Client: Here are my target, an HTH-type FeoC domain-containing transcriptional regulator from Sutterella sp. AM11-39, and my starting nanobody.

Target: MSLLMDIQDYLRRYGTATQPELAQQFRTTFEMVEMVAETLRTKGKVRFTKVLPACASGACSGSCAQTPKHDEGKRVPVRVYEWIGTKP

Nanobody: QVQLVESGGGSAQPGGSLRLSCAVSGSGFTVFTSGWFRQAPGKQRELVARINLQTGHINYADSVKGRFTISRDNGWNTVYLQSNSLKPEDSAVYYCNVRVLYAGSVGMTDYWGQGTQVTVSS

Predicted structure:
């Protein structure tokens, strides 16, 4: 079945997923995931943001979306996709 | 690590209400989504309601729209499902699901509650 349908169904079910997660889940590349996600984004079904995965432990009340000033040089922002379509 | 505490299940009459809760605690992670799935005997587990805690975006299954409301307690990492106008077809085991991203990780991890029975008498 097409990668587009697989990624769409996954995001519909779980609501969010990272780019590396989708690449691993469907045994494909970051580039392929990005191409599919862009197709879904232009259709208004998906949006994305970049998140640094270095949320400080114990300091977050379940949200660490804003940790922009921490420059470790070694951490790369992770692209997170969100399902925004009308049906889950 | 992630700790989930589910509560609020039980029995109701048709037209009644139940409030389910799912409390998430621990450190070293960000919760991106929290929500509820349900599974009736002989059926596949289906999404009931989901909230993205980073954006506030909410999805409901068509079968519960207008009757169920998902919400969160900003002071605690607790998500509630207010289940009103209950019908016998709402009877199922309800599972809390959270998706988290650990510090230093690039992929999200699912955690599931043990499930709580909701029974609406016919």
């Amino acid at each position: 079945m097409s990668l587009l349908m697989d990624i769409q169904d996954y995001l519909r079910r779980y609501g969010t997923a990272t780019q590396p997660e989708l690449a691993q889940q469907f045994r494909t590349t970051f580039e392929m995931v990005e191409m599919v996600a862009e197709t879904l984004r232009t259709k208004g079904k998906v949006r994305f943001t970049k998140v640094l995965p270095a949320c400080a432990s114990g300091a977050c009340s379940g949200s660490c979306a804003q940790t922009p000033k921490h420059d470790e040089g070694k951490r790369v922002p992770v692209r997170v996709y969100e399902w925004i379509g009308t049906k889950p | 690590q992630v700790q989930l505490v589910e509560s609020g299940g039980g029995s109701a009459q048709p037209g009644g209400s139940l409030r389910l809760s799912c409390a998430v605690s621990g450190s070293g992670f960000t919760v991106f989504t929290s929500g509820w799935f349900r599974q009736a005997p002989g059926k596949q587990r289906e999404l009931v309601a989901r909230i993205n805690l980073q954006t506030g975006h909410i999805n409901y299954a068509d079968s519960v729209k207008g009757r169920f409301t998902i919400s969160r307690d900003n002071g605690w990492n607790t998500v509630y499902l207010q289940s009103n106008s209950l019908k016998p077809e709402d009877s199922a085991v309800y599972y809390c699901n959270v998706r988290v991203l650990y510090a230093g990780s690039v992929g999200m991890t699912d955690y599931w509650g043990q499930g709580t029975q909701v029974t609406v008498s016919s």

How does it sit?

Consultant: Every structure and outcome here is computed, not measured. Numbering runs sequentially along each chain, without an antibody scheme. CDR3 lies across the target's Y14, T16, T18, P20 and E21. CDR2 meets the target's R12 to G15, E82 and I84, CDR1 reaches its T16, V51 and V80, and the framework touches its R13, K87 and P88. Each round builds on the best design so far, the incumbent.

Client: Would adopting Q54->N/G107->I improve our hit?

Consultant: Yes, a predicted improvement, and it becomes the incumbent. Neither residue at 54 holds a steady contact. Glycine 107 only grazes the target, whereas isoleucine rests against its P20 and E21. That added nonpolar surface plausibly helps, though the substitutions come together.

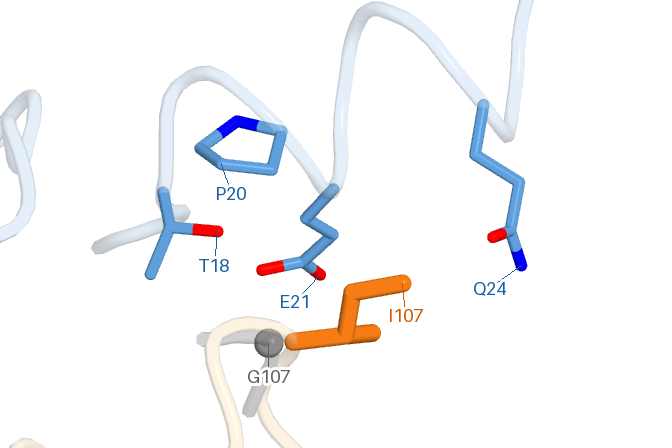
G107->I beside the target's T18, P20 and E21, with the old side chain gray, the new one orange and target residues blue. The close-ups each come from a single predicted structure, whose polar contacts are dashed; the discussion ignores those that don't recur across predictions.

Client: Is T30->I/T55->S/V106->T tighter, looser or the same?

Consultant: Tighter, by prediction, so all three carry forward. I30 barely reaches the target, and S55 gives up threonine's packing and hydrogen bond at the target's E82. T106 keeps valine's backbone bond to the target's T18 and its packing on P20 and V78. The binder's F32 gains contact with the target's T16, but little else explains the gain.

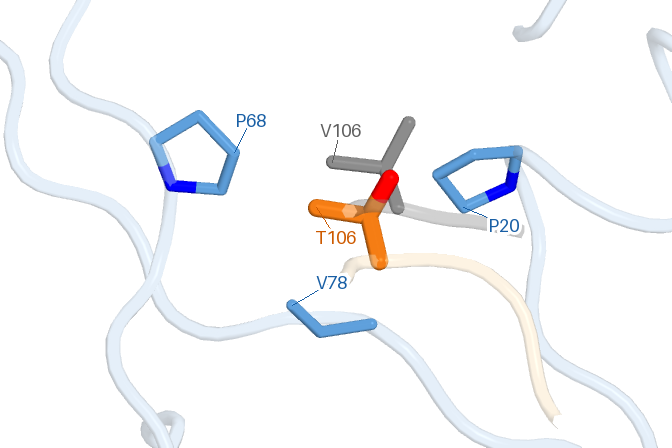
V106->T near the target's P20 and V78.

Client: How does R99->F/G104->A affect the favourability of binding?

Consultant: Predicted favourability drops sharply, and no reliable pose emerges. G104 hardly touches the target, but R99 lies against its Y14, hydrogen-bonds to its T16 backbone and forms a salt bridge with E21. Phenylalanine can supply neither polar interaction, making it the likelier culprit.

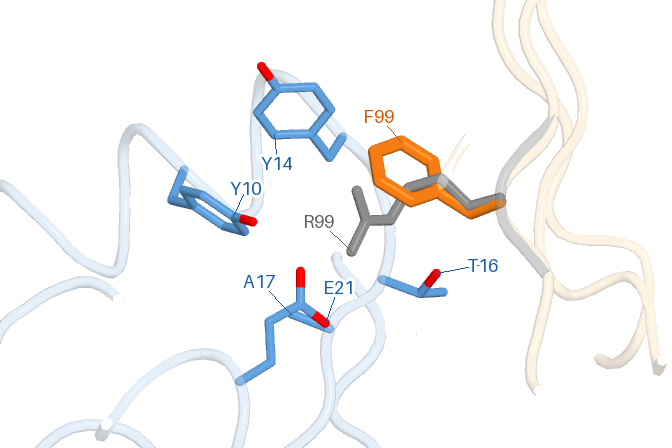
R99->F laid onto the incumbent's pose, near the target's Y14, T16 and E21.

Client: Could G28->L/N52->L/M108->H weaken the interaction?

Consultant: Yes, the predicted loss is large, and the model cannot place the binder confidently. In the incumbent, G28 skims the target's A56, N52 bonds to its W83 backbone, and M108 covers its T16 to T18 and V80. A polar ring may suit that last patch poorly, but blame cannot be assigned.

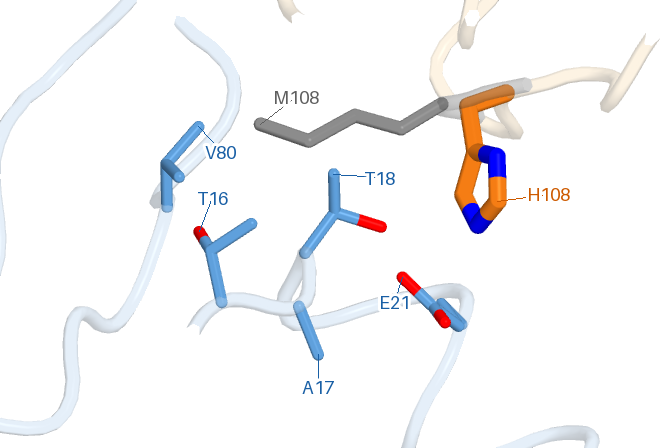
M108->H by the target's T16, A17, T18 and V80.

Client: Does R50->Q/G104->S leave binding unchanged?

Consultant: No, predicted binding falls steeply and the pose shifts. R50 hydrogen-bonds to the backbone of the target's R12 and R13, at a helix end where exposed carbonyls typically welcome positive charge. The shorter, neutral glutamine bonds to G15 instead, and contacts with the target's W83, G85 and P88 disappear. S104 makes no steady contact.

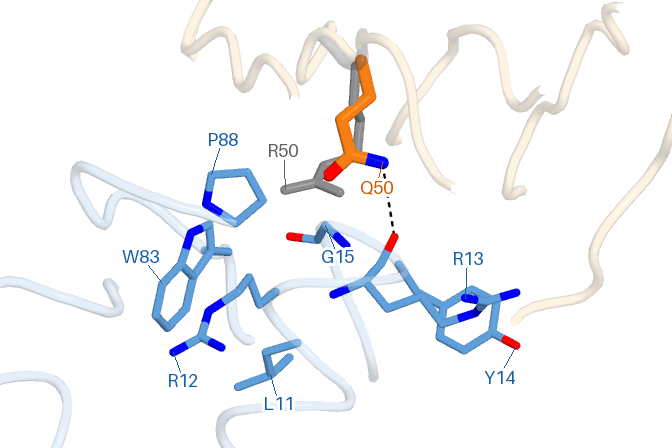
R50->Q near the target's R12, R13, Y14 and G15.

Client: Would switching to N52->L/M108->L improve our hit?

Consultant: Yes, it is a predicted improvement and our new incumbent. L52 trades a bond to the target's W83 backbone for packing on G15, T16 and E82, while the binder's N54 and S55 gain contacts along that edge. L108 still covers the target's T16 to T18, losing V80 but bonding to E21 through its backbone. Evidently N52->L alone does not explain the earlier collapse.

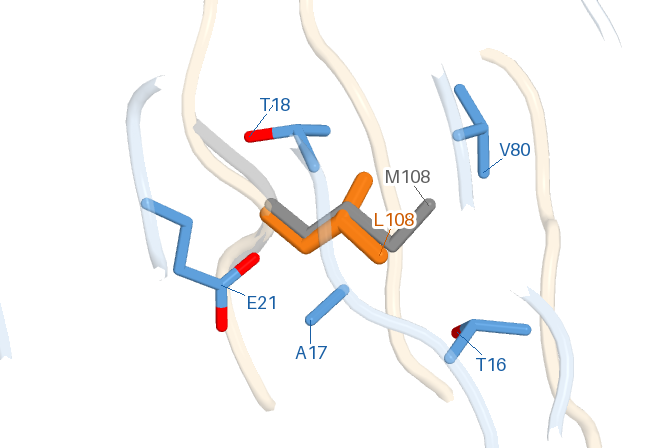
M108->L against the target's T16, A17, T18 and E21.

Client: What is the verdict on I30->F/L53->N?

Consultant: Looser, in the prediction. In this incumbent, I30 nestles against the target's C55 and A56, and phenylalanine loses that contact, perhaps because its rigid ring fits poorly. Position 53 goes from brushing the target's E82 to no steady contact.

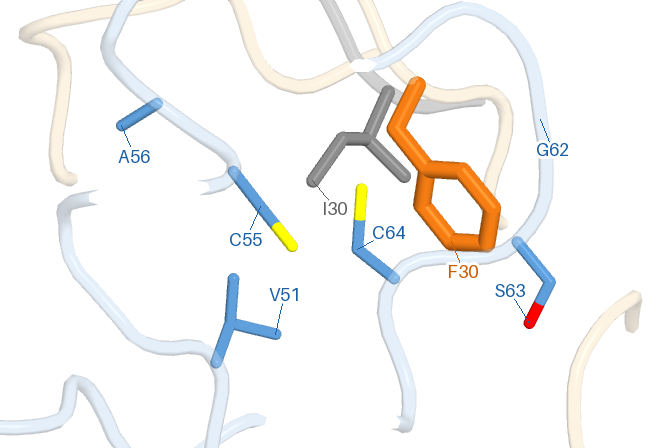
I30->F near the target's C55 and A56.

Client: What does S105->V/D110->W do to favourability?

Consultant: Computed favourability goes far down. Position 105 stays marginal, and W110 lies on the target's Y14 as aspartate does. However, the binder's R99 loses its bond to the target's T16 and its salt bridge with E21. The bulky indole may displace that arginine.

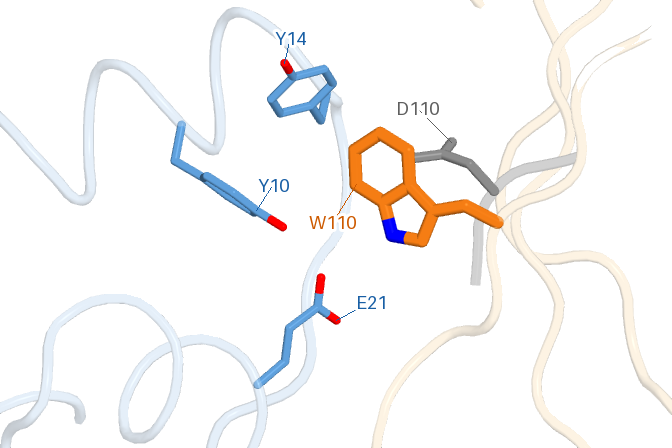
D110->W beside the target's Y10, Y14 and E21.

Client: Could L53->Y/H57->F weaken the interaction?

Consultant: Yes, it is predicted to. Tyrosine, like leucine, only grazes the target's E82. F57 keeps histidine's packing on the target's I84 but loses the hydrogen bonds to the I84 and G85 backbone. The ring's nitrogens probably matter here.

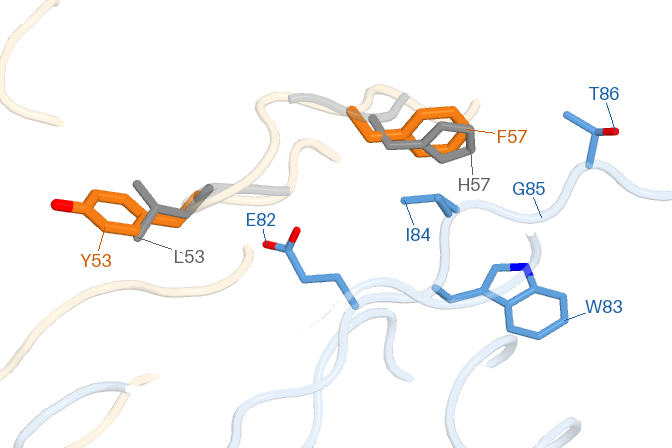
H57->F and L53->Y near the target's E82, I84 and G85.

Client: Does Y102->W/T106->M/L108->M leave binding unchanged?

Consultant: Yes, essentially unchanged in the model, so the incumbent stays. Position 102 remains peripheral, and M106 reproduces threonine's contacts. M108 regains the target's V80 but drops the bond to E21, while the binder's I107 slips off the target's P20. Methionine seems tolerated at both sites.

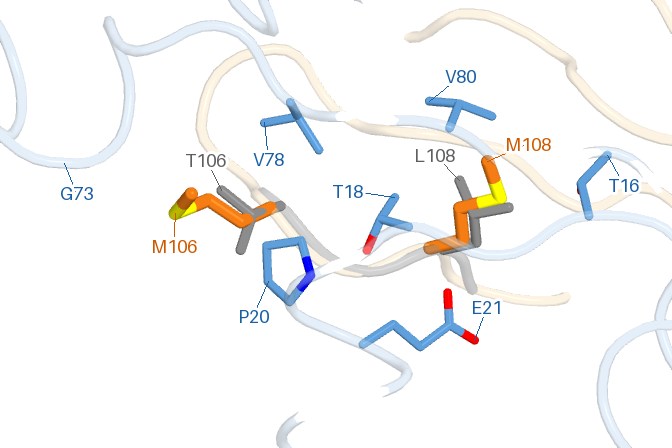
L108->M and T106->M near the target's T16, T18, P20, V78 and V80.

Client: Would L52->Y/N54->Q improve our hit?

Consultant: No, it is a major predicted setback. Y52 retains the target's G15 and E82 but loses T16, and Q54 keeps T49 but loses the backbone bond to E82. The binder's R50 also releases the target's R12. Larger side chains may crowd this stretch.

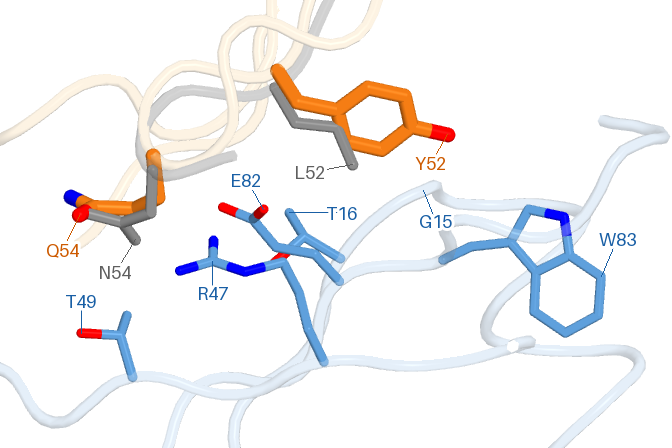
L52->Y and N54->Q near the target's G15, T16, T49 and E82.

Client: Is R50->A/T106->S tighter, looser or the same?

Consultant: Much looser, as modelled. Alanine loses all of arginine's contacts, and the binder's L47 leaves the target's P88. S106 keeps the target's T18 and P20 but no longer reaches V78. The arginine looks like the larger loss.

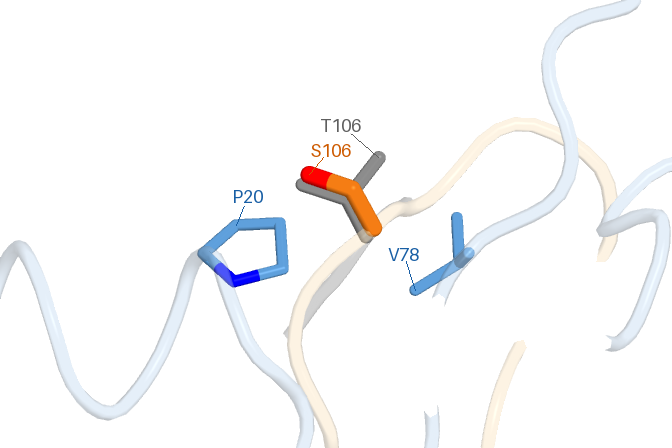
T106->S beside the target's P20 and V78.

Client: How does favourability respond to L52->N/H57->T?

Consultant: It goes down in the prediction. N52 merely brushes the surface leucine covers, and the binder's N54 and S55 lose their backbone bonds to the target's E82. T57 still touches the target's I84, but without histidine's hydrogen bonds. Either substitution could contribute.

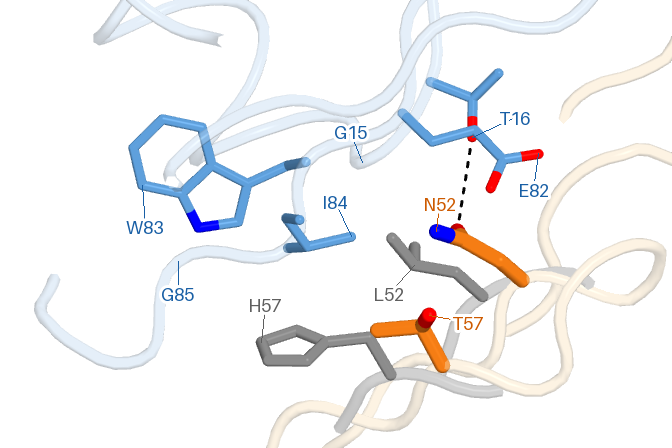
L52->N and H57->T near the target's G15, T16, E82, I84 and G85.

Client: Could S34->A/T106->I weaken the interaction?

Consultant: Unlikely; predicted binding stays similar, and we keep the incumbent. Position 34 has no steady contact either way. I106 matches threonine on the target's T18, P20 and V78, although the binder's I107 loses P20. The threonine hydroxyl appears dispensable.

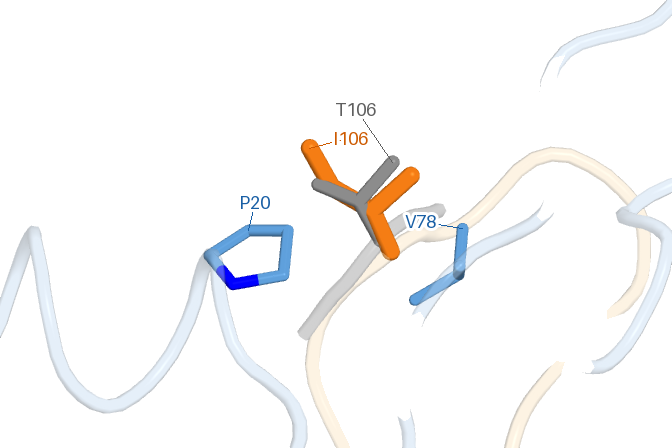
T106->I against the target's P20 and V78.

Client: Does G28->W/F32->L/I107->K leave binding unchanged?

Consultant: No, predicted binding goes down. W28 stays marginal, and L32 keeps the target's V51 and V80 but loses T16. K107 exchanges the target's P20 for Q24, touching E21 without forming a salt bridge. Reduced nonpolar packing is a plausible cause.

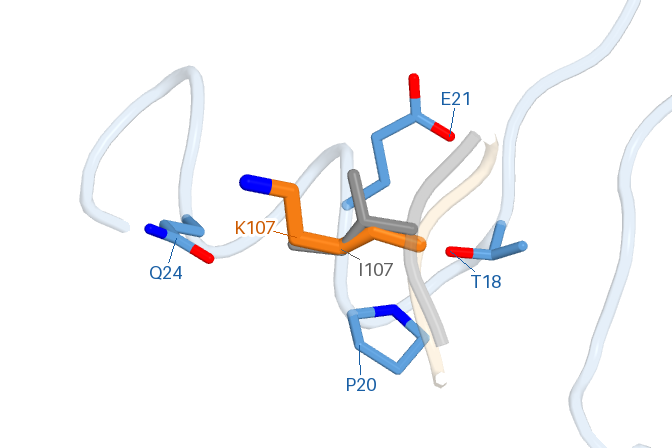
I107->K near the target's P20, E21 and Q24.

Client: Would R50->A/L52->I/L53->H improve on the incumbent?

Consultant: No, the model indicates a severe setback. I52 preserves leucine's contacts and adds the target's W83, while H53 holds nothing steadily. A50 again forfeits the bonds to the target's R12 and R13, and the binder's F37 settling on R13 and Y14 apparently cannot compensate.

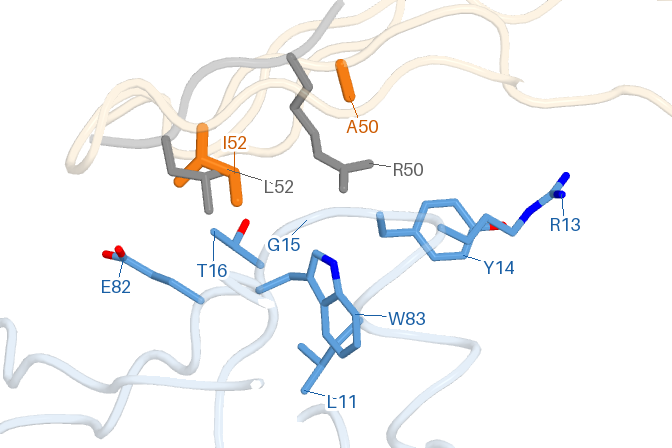
L52->I and R50->A near the target's R13, Y14, G15, T16 and E82.

Client: What is your verdict on R50->L/S55->Y?

Consultant: Far looser, by prediction. L50 touches the target's Y14, but its side chain cannot hydrogen-bond. Y55 lies across the target's R47, T49 and E82, giving up serine's bonds to E82. Packing seems a poor replacement for these polar contacts.

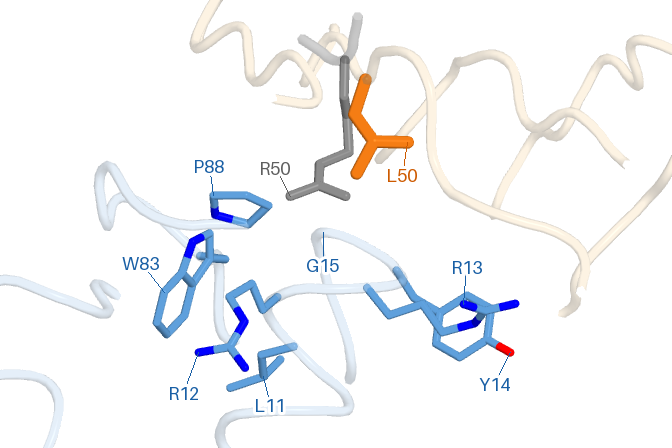
R50->L near the target's R12, R13, Y14 and G15.

Client: How does L101->F/T106->S affect favourability?

Consultant: Predicted favourability falls. F101 extends leucine's contact with the target's P53 to V51, A56 and V78. Yet S106 again loses V78, and the binder's I107 loses P20. The ring may disturb the loop, or serine may be too small.

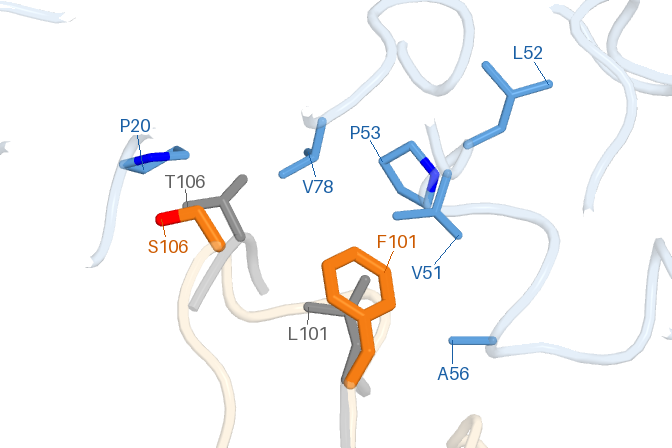
L101->F and T106->S near the target's P20, V51, P53, A56 and V78.

Client: Which design comes out best?

Consultant: The one carrying T30->I/N52->L/Q54->N/T55->S/V106->T/G107->I/M108->L. It has a confidently modelled interface and is predicted to bind far better than the start.

Final design: QVQLVESGGGSAQPGGSLRLSCAVSGSGFIVFTSGWFRQAPGKQRELVARILLNSGHINYADSVKGRFTISRDNGWNTVYLQSNSLKPEDSAVYYCNVRVLYAGSTILTDYWGQGTQVTVSS

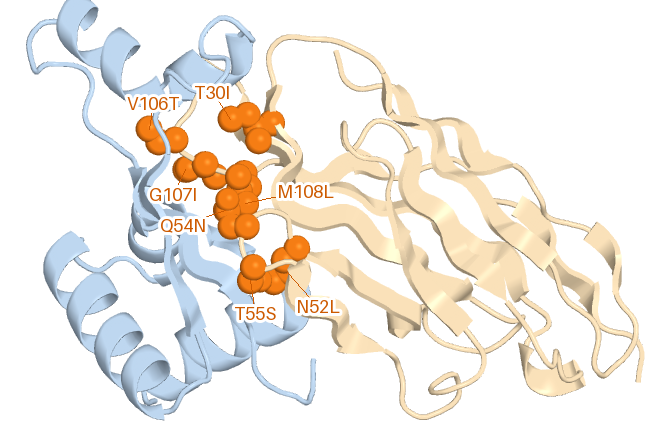
The whole final complex, with the target pale blue, the binder pale orange and side chains that differ from the start as orange spheres.

Client: So what does this target want?

Consultant: The predictions favor polar anchors surrounded by moderately sized packing residues, though grouped substitutions make individual credit uncertain. Keep the binder's R50 against the target's R12 and R13 backbone, since every variant replacing it fares much worse. Keep R99 paired with the target's E21, with D110 nearby, and H57 bonding to the target's I84 and G85 backbone.

Along the target's E82, the models favor leucine at binder position 52 and small polar residues at 54 and 55. In CDR3, they accept threonine, isoleucine or methionine at 106, reaching the target's P20 and V78, and favor isoleucine at 107 and leucine or methionine at 108. In CDR1, I30 and F32 supply nonpolar packing.

Avoid trading hydrogen bonds for bulk, and be wary of aromatics at binder positions 30, 52, 55, 101 and 110, serine at 106, lysine at 107 and histidine at 108. Each appears only in variants predicted to bind less well.